The target is a YlbF family regulator from Vallitalea.

Target sequence: MDIEKKTMEIINLIKNTEEFKNAKDIRSRILKDANLTAMIKNFQSRQAELYRRNLPPQQMELEMKKIADNFERMSSNTIIKDYAQAVQQVQGIIYNSNMTILESIDEELNI

Starting minibinder sequence: PKEEKEKAIKLAEEVAEKFKKNPFSPGEVIKVLQKLFKYYERGELPPGEFLEYLSVLAKAVKKQKKKSKSNKIILKIINMFQITVYFNYLD

Folding the sequences together gives this model.
Amino acid sequence: MDIEKKTMEIINLIKNTEEFKNAKDIRSRILKDANLTAMIKNFQSRQAELYRRNLPPQQMELEMKKIADNFERMSSNTIIKDYAQAVQQVQGIIYNSNMTILESIDEELNI
Amino acid sequence: PKEEKEKAIKLAEEVAEKFKKNPFSPGEVIKVLQKLFKYYERGELPPGEFLEYLSVLAKAVKKQKKKSKSNKIILKIINMFQITVYFNYLD
Repeated sequence: MDIEKKTMEIINLIKNTEEFKNAKDIRSRILKDANLTAMIKNFQSRQAELYRRNLPPQQMELEMKKIADNFERMSSNTIIKDYAQAVQQVQGIIYNSNMTILESIDEELNI
Repeated sequence: PKEEKEKAIKLAEEVAEKFKKNPFSPGEVIKVLQKLFKYYERGELPPGEFLEYLSVLAKAVKKQKKKSKSNKIILKIINMFQITVYFNYLD
């Protein structure tokens, strides 16, 4: 039995979850709305500009708070809010899958 | 991109080591986020690995006994990074 083949089967199962499909659907809806797409791209550009400044950690914390406040205002739009939640759900599934594998292996190796 | 992968692995080991030390400060988490994002933006850290480390960071922050305003902001920042990666790469 090929571990790589079984790994691809797990990946396909994840891609077929309702959570993954929901995230793809919302992203597609954002891409069809030029205003929402521009909001996310402008947000990405602002993050990159801040990141390039290489600020001390305390100053970086203050600037990241400003960006987080900006994103909170963007999240008053229900599509943006729903997208953020959908991404968290998908990432949670992937994380839990990885932790299940690690916990199972750790249990076996202690024998 | 072998050299870039080795740098990312070293960073992942640093992140894992810091999470074993409890408690750690919000400033330490922000410093790690800055490094991870720089490597990701430069193409030195694959998007999937960046996402995985972001999840590990979020879990570590959530596990801390002391809940603070800084921790809430850090969790939002992590979610924001996840959103932008998924926006760029989700098929």

All structures here are models, and the effects on binding are computed estimates that no experiment has tested.

The first variant has tyrosine in place of the binder's Phe37 and asparagine in place of Asp91, and it is a better predicted binder. On helix 2, Tyr37 rests against target Ala48 and Tyr51 just as phenylalanine did. At the binder's tip, Asn91 forms a backbone hydrogen bond to target Lys24, which aspartate only grazed. That bond may contribute, though neither edit is tested alone. Both are carried forward.

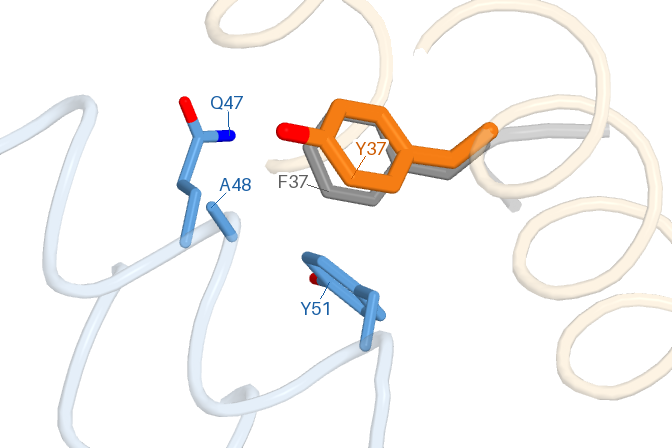
Tyrosine in place of Phe37 beside target Gln47, Ala48 and Tyr51, with the old side chain gray, the new one orange and target residues blue. The close-ups each come from a single predicted structure, whose polar contacts are dashed; the text counts only contacts that most of the models share.

Valine in place of Phe87, with arginine in place of Leu90, is expected to hurt greatly. No reliable bound model emerges. Phe87, on helix 4, had nestled among target Arg27, Ile30, Leu31, Ile40 and Tyr83, while Leu90, in the tail, covered Phe20, Ala23, Lys24 and Arg27. Shrinking one greasy side chain and charging the other probably undermines this patch.

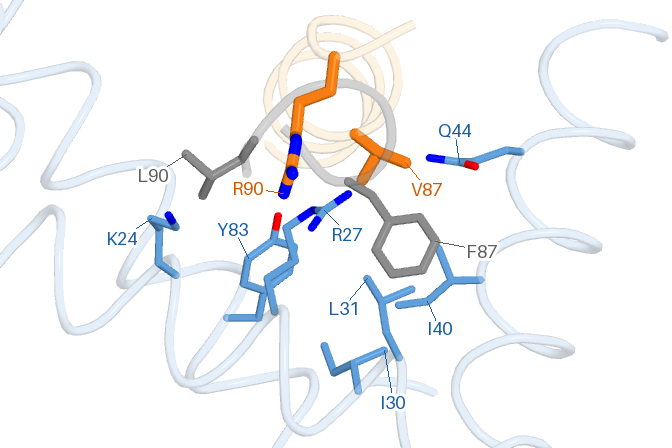
Valine in place of Phe87 and arginine in place of Leu90, near target Lys24, Arg27, Ile40 and Tyr83.

With tryptophan in place of Gly27, isoleucine in place of Glu41 and asparagine in place of Gln82, the next variant comes out far behind in the prediction. Its placement on the target is too uncertain to interpret. Isoleucine cannot keep Glu41's salt bridge to target Arg52, and tryptophan may crowd target Pro57, which glycine just reached. Gln82 had leaned on target Gln91. The cause is unresolved.

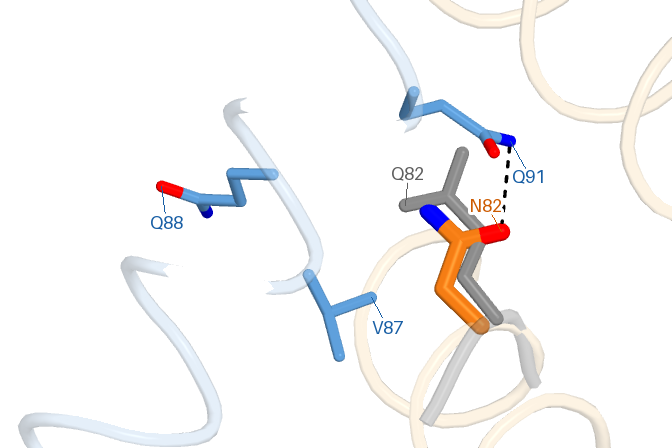
Asparagine in place of Gln82, near target Val87, Gln88 and Gln91.

Valine in place of Tyr86 and aspartate in place of Phe87 make a much poorer predicted binder, again without a trustworthy complex. Tyr86 had covered target Val87 and Val90 and hydrogen-bonded to Gln91. Both helix 4 rings are gone, and burying a charge in Phe87's largely nonpolar pocket would likely be costly.

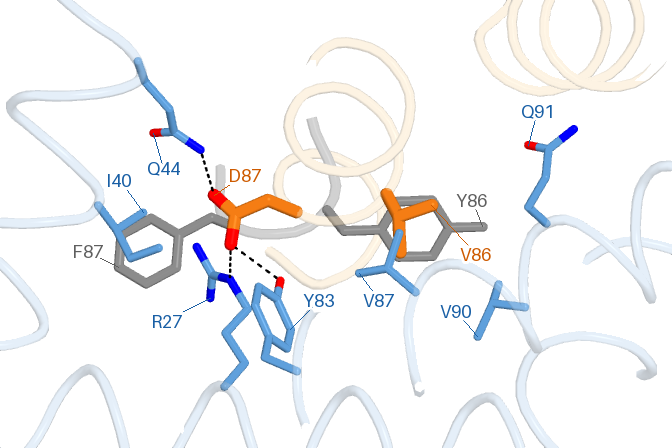
Valine in place of Tyr86 and aspartate in place of Phe87, near target Ile40, Tyr83, Val87 and Val90.

Phenylalanine in place of Lys59, arginine in place of Ser70 and tyrosine in place of Lys76 are together expected to hurt. Phe59 keeps the contact with target Tyr95, and Arg70 turns a hydrogen bond with target Glu61 into a salt bridge. Tyr76 reaches target Phe71 but gives up the salt bridge to Glu72. That loss, or Gln34's lost hydrogen bonds to the target backbone, may outweigh the gains.

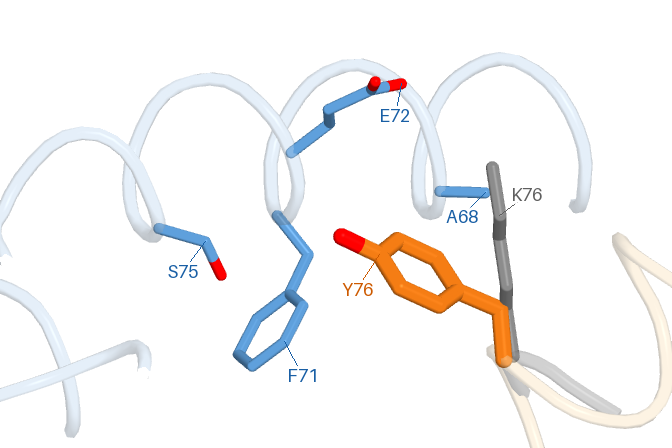
Tyrosine in place of Lys76, near target Ala68, Phe71 and Glu72.

A variant with glutamine in place of Lys38, leucine in place of Ile73 and phenylalanine in place of Ile83 comes out ahead in the prediction. Gln38 hydrogen-bonds to the backbone of target Tyr51, where lysine bonded to Asn54. Leu73 adds target Glu61 to its contact with Lys65. Phe83, on helix 4, keeps target Phe71, Tyr83 and Ala84, leaves Val87, and reaches Ile40, Met74 and Ile80. Fuller occupation of this hydrophobic pocket is a plausible reason, though the credit cannot be divided. All three edits join the best design so far.

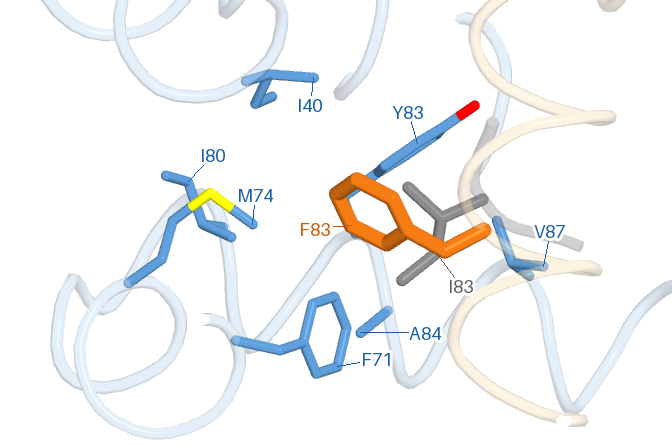
Phenylalanine in place of Ile83, among target Ile40, Phe71, Met74, Ile80 and Tyr83.

Tryptophan in place of Phe83, paired with valine in place of Tyr86, gives a much poorer predicted binder. Trp83 stays in the pocket, exchanging target Tyr83 for Phe43. Val86 retains only target Val87, losing Val90 and the hydrogen bonds to Gln91 and Tyr83. Tryptophan may be too bulky, valine too short, or both.

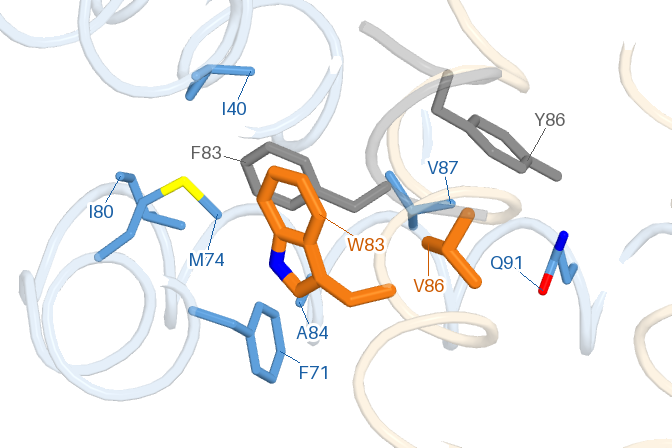
Tryptophan in place of Phe83 and valine in place of Tyr86, near target Ile40, Phe71, Met74 and Val87.

Valine in place of Gln34 and leucine in place of Tyr86 leave predicted binding about level. Val34 still touches target Tyr51 but loses the hydrogen bonds to the backbone of Tyr51 and Arg53. Leu86 covers both target Val87 and Val90, and binder Gln82 picks up a bond to target Gln91. This suggests that nonpolar reach matters more at position 86 than the hydroxyl does. Neither edit is kept.

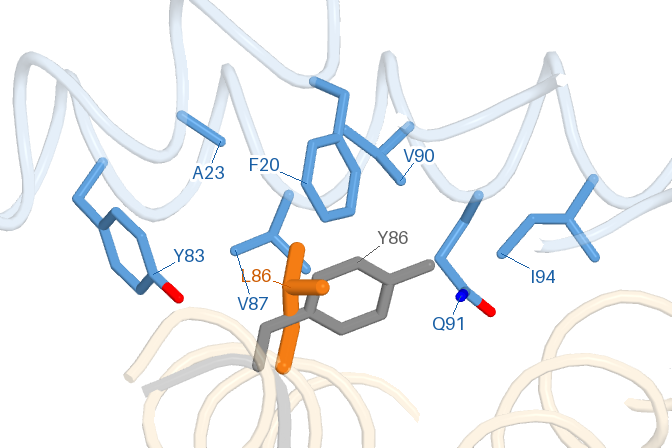
Leucine in place of Tyr86, near target Val87, Val90 and Gln91.

With methionine in place of Phe81 and tyrosine in place of Asn91, the prediction is essentially unchanged. Met81, on helix 4, holds target Tyr51 but lets go of Gln47, while Tyr91 makes a backbone hydrogen bond to target Lys24. Both positions seem to allow some latitude, and the best design so far stands.

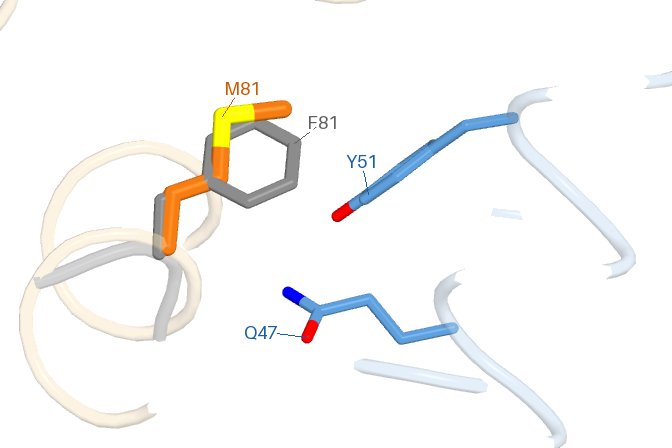
Methionine in place of Phe81, beside target Gln47 and Tyr51.

Arginine in place of Leu73, together with leucine in place of Phe83, comes out behind in the prediction. Arg73 loses target Glu61 and brings a positive charge beside Lys65. Leu83 no longer reaches target Met74 or Ile80. Either charge repulsion or an underfilled pocket could be responsible.

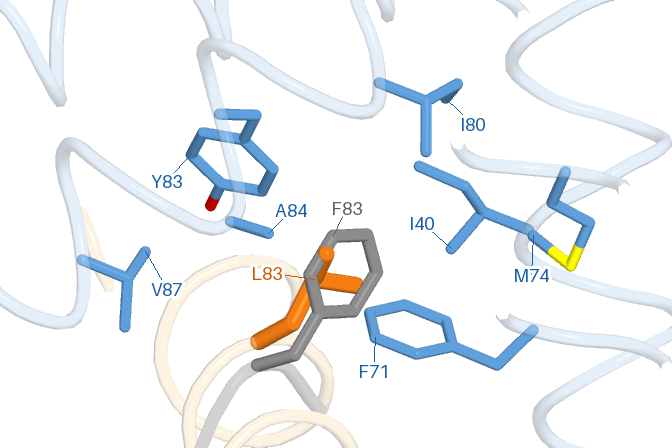
Leucine in place of Phe83, among target Ile40, Phe71, Met74 and Ile80.

On helix 3, phenylalanine in place of Glu52, glycine in place of Ser55 and glutamate in place of Val56 make little predicted difference. Phe52 spreads over target Tyr95, Asn98, Met99 and Leu102, a surface glutamate hardly reached, and Glu56 hydrogen-bonds to Tyr95. Gly55, however, loses serine's bond to target Gln91 and could loosen the helix. Gains and losses may cancel, and the edits are set aside.

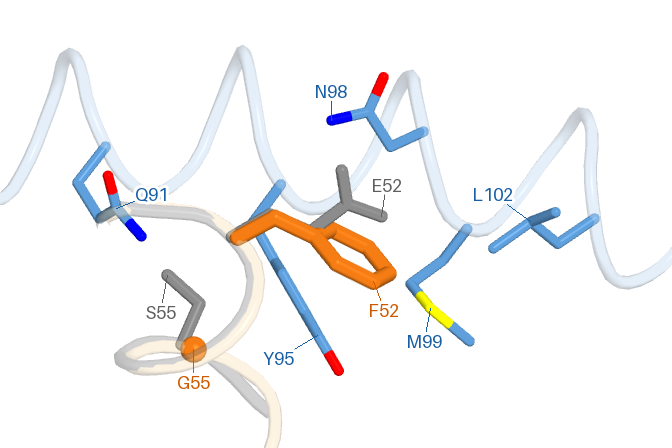
Phenylalanine in place of Glu52 and glycine in place of Ser55, near target Gln91, Tyr95, Asn98 and Met99.

The next variant has valine in place of Gln34, valine in place of Gln82 and lysine in place of Asn88, and it is a poorer predicted binder. All three positions lose hydrogen bonds to the target: 34 to the backbone of Tyr51 and Arg53, 82 to Gln88, and 88 to Gln44. Since Val34 appeared earlier in a neutral variant, the helix 4 edits or the accumulated losses are likelier causes.

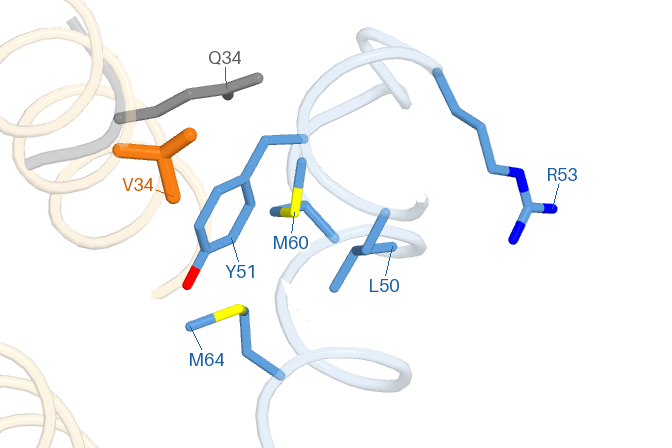
Valine in place of Gln34, near target Tyr51, Arg53 and Met60.

Arginine in place of Gln34, with phenylalanine in place of Tyr86, is expected to hurt. Arg34 preserves glutamine's contacts. Phe86 adds target Phe20 and Ile94 but loses the hydrogen bonds to Gln91 and Tyr83, and binder Ser55 also releases Gln91. The neutral Leu86 variant lost those bonds too, so the contacts do not fully explain the decline.

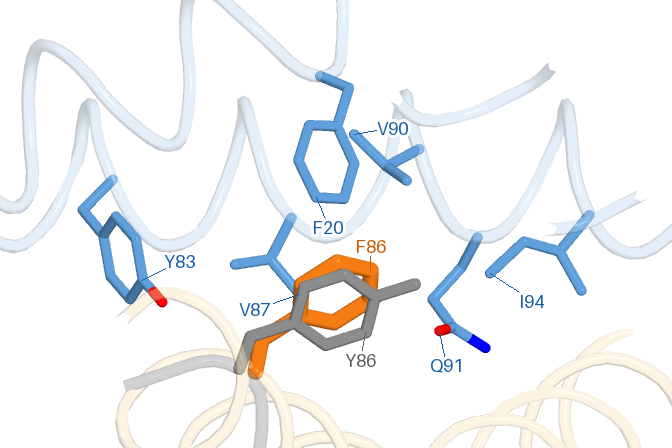
Phenylalanine in place of Tyr86, near target Phe20, Val90, Gln91 and Ile94.

Tyrosine in place of Phe81 and leucine in place of Phe87 come out behind in the prediction. Tyr81 slips off target Tyr51 and only brushes Gln47. Leu87 keeps its backbone hydrogen bonds and touches target Ile40 and Tyr83, but no longer packs against Arg27, Ile30 or Leu31. Leucine probably fills too little of this pocket, although Tyr81 may share the blame.

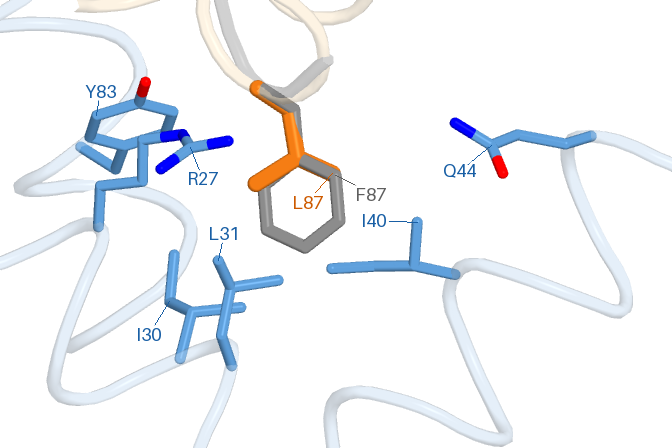
Leucine in place of Phe87, among target Arg27, Ile30, Leu31, Ile40 and Tyr83.

Phenylalanine in place of Glu52, this time with threonine in place of Ile77, is expected to help. Phe52 lies across target Tyr95, Asn98 and Met99, with binder Ser55 still bonded to target Gln91. Thr77, on helix 4, touches target Met64 as isoleucine did. The newly covered surface is the more evident explanation, but threonine's part is not isolated. Both edits are carried forward.

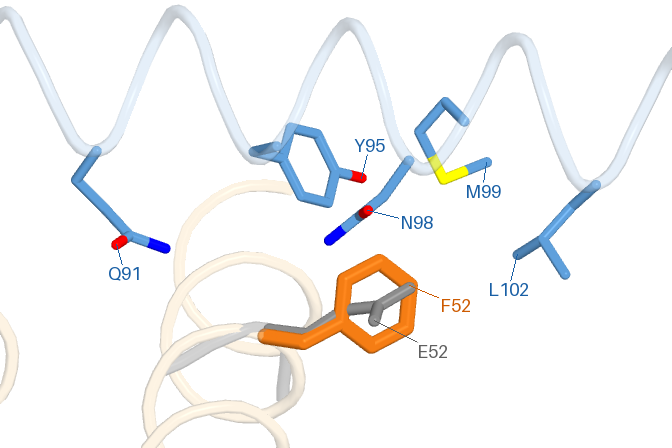
Phenylalanine in place of Glu52, near target Tyr95, Asn98 and Met99.

Asparagine in place of Gln82 and methionine in place of Leu90 leave predicted binding much the same. Asn82 touches target Gln91 but loses the hydrogen bond to Gln88. Met90 reproduces leucine's contacts with target Phe20, Ala23, Lys24 and Arg27, as suits a similarly sized nonpolar residue. Asn82's tolerance here also points toward Trp27 or Ile41 as the earlier trouble. Neither edit is kept.

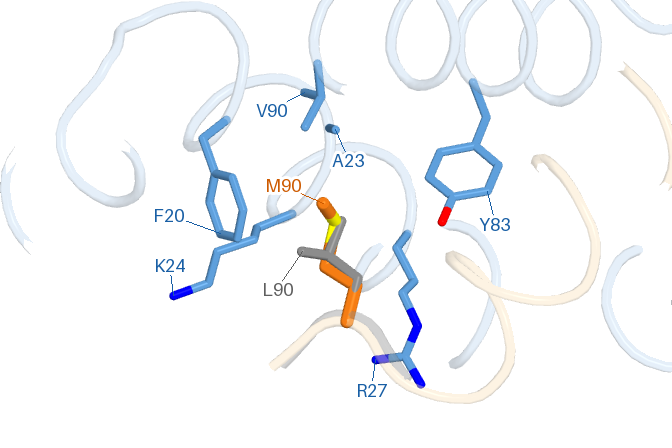
Methionine in place of Leu90, near target Phe20, Ala23, Lys24 and Arg27.

The best design overall carries Tyr37, Gln38, Phe52, Leu73, Thr77, Phe83 and Asn91. It is a far better predicted binder than the starting design, with a confidently modeled interface.

Final sequence: PKEEKEKAIKLAEEVAEKFKKNPFSPGEVIKVLQKLYQYYERGELPPGEFLFYLSVLAKAVKKQKKKSKSNKLILKTINMFQFTVYFNYLN

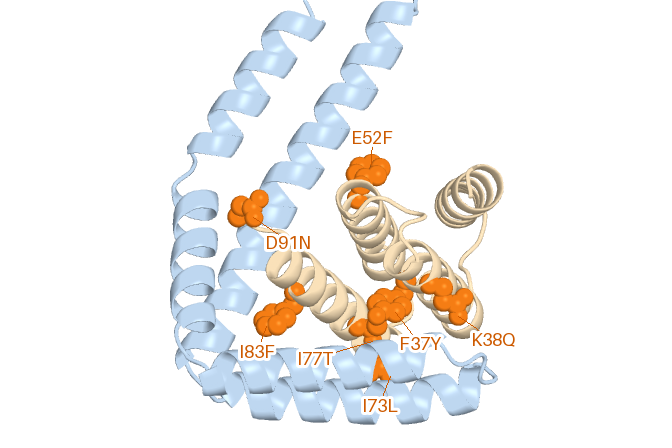
The whole final complex, with the target pale blue, the binder pale orange and side chains that differ from the start as orange spheres.

The predictions favor a hydrophobic core on the binder's helix 4 and tail. Phenylalanine suits position 83, reaching target Met74 and Ile80, and position 87, reaching target Ile30 and Leu31. Met80, never edited, sits against target Phe43, Ile67 and Phe71. Tyrosine or leucine at 86 covers target Val87 and Val90, and leucine or methionine at 90 covers target Phe20 and Ala23.

Around that core, the models favor aromatic rings at binder positions 37, against target Tyr51, and 52, across target Tyr95 and Met99. They also favor keeping the polar links from binder Glu41 to target Arg52, Ser55 to Gln91 and Asn88 to Gln44. Although every edit was tested alongside others, the predictions argue against smaller or charged residues at 87, valine at 86, leucine or tryptophan at 83, arginine at 73 or 90, and giving up several hydrogen bonds at once.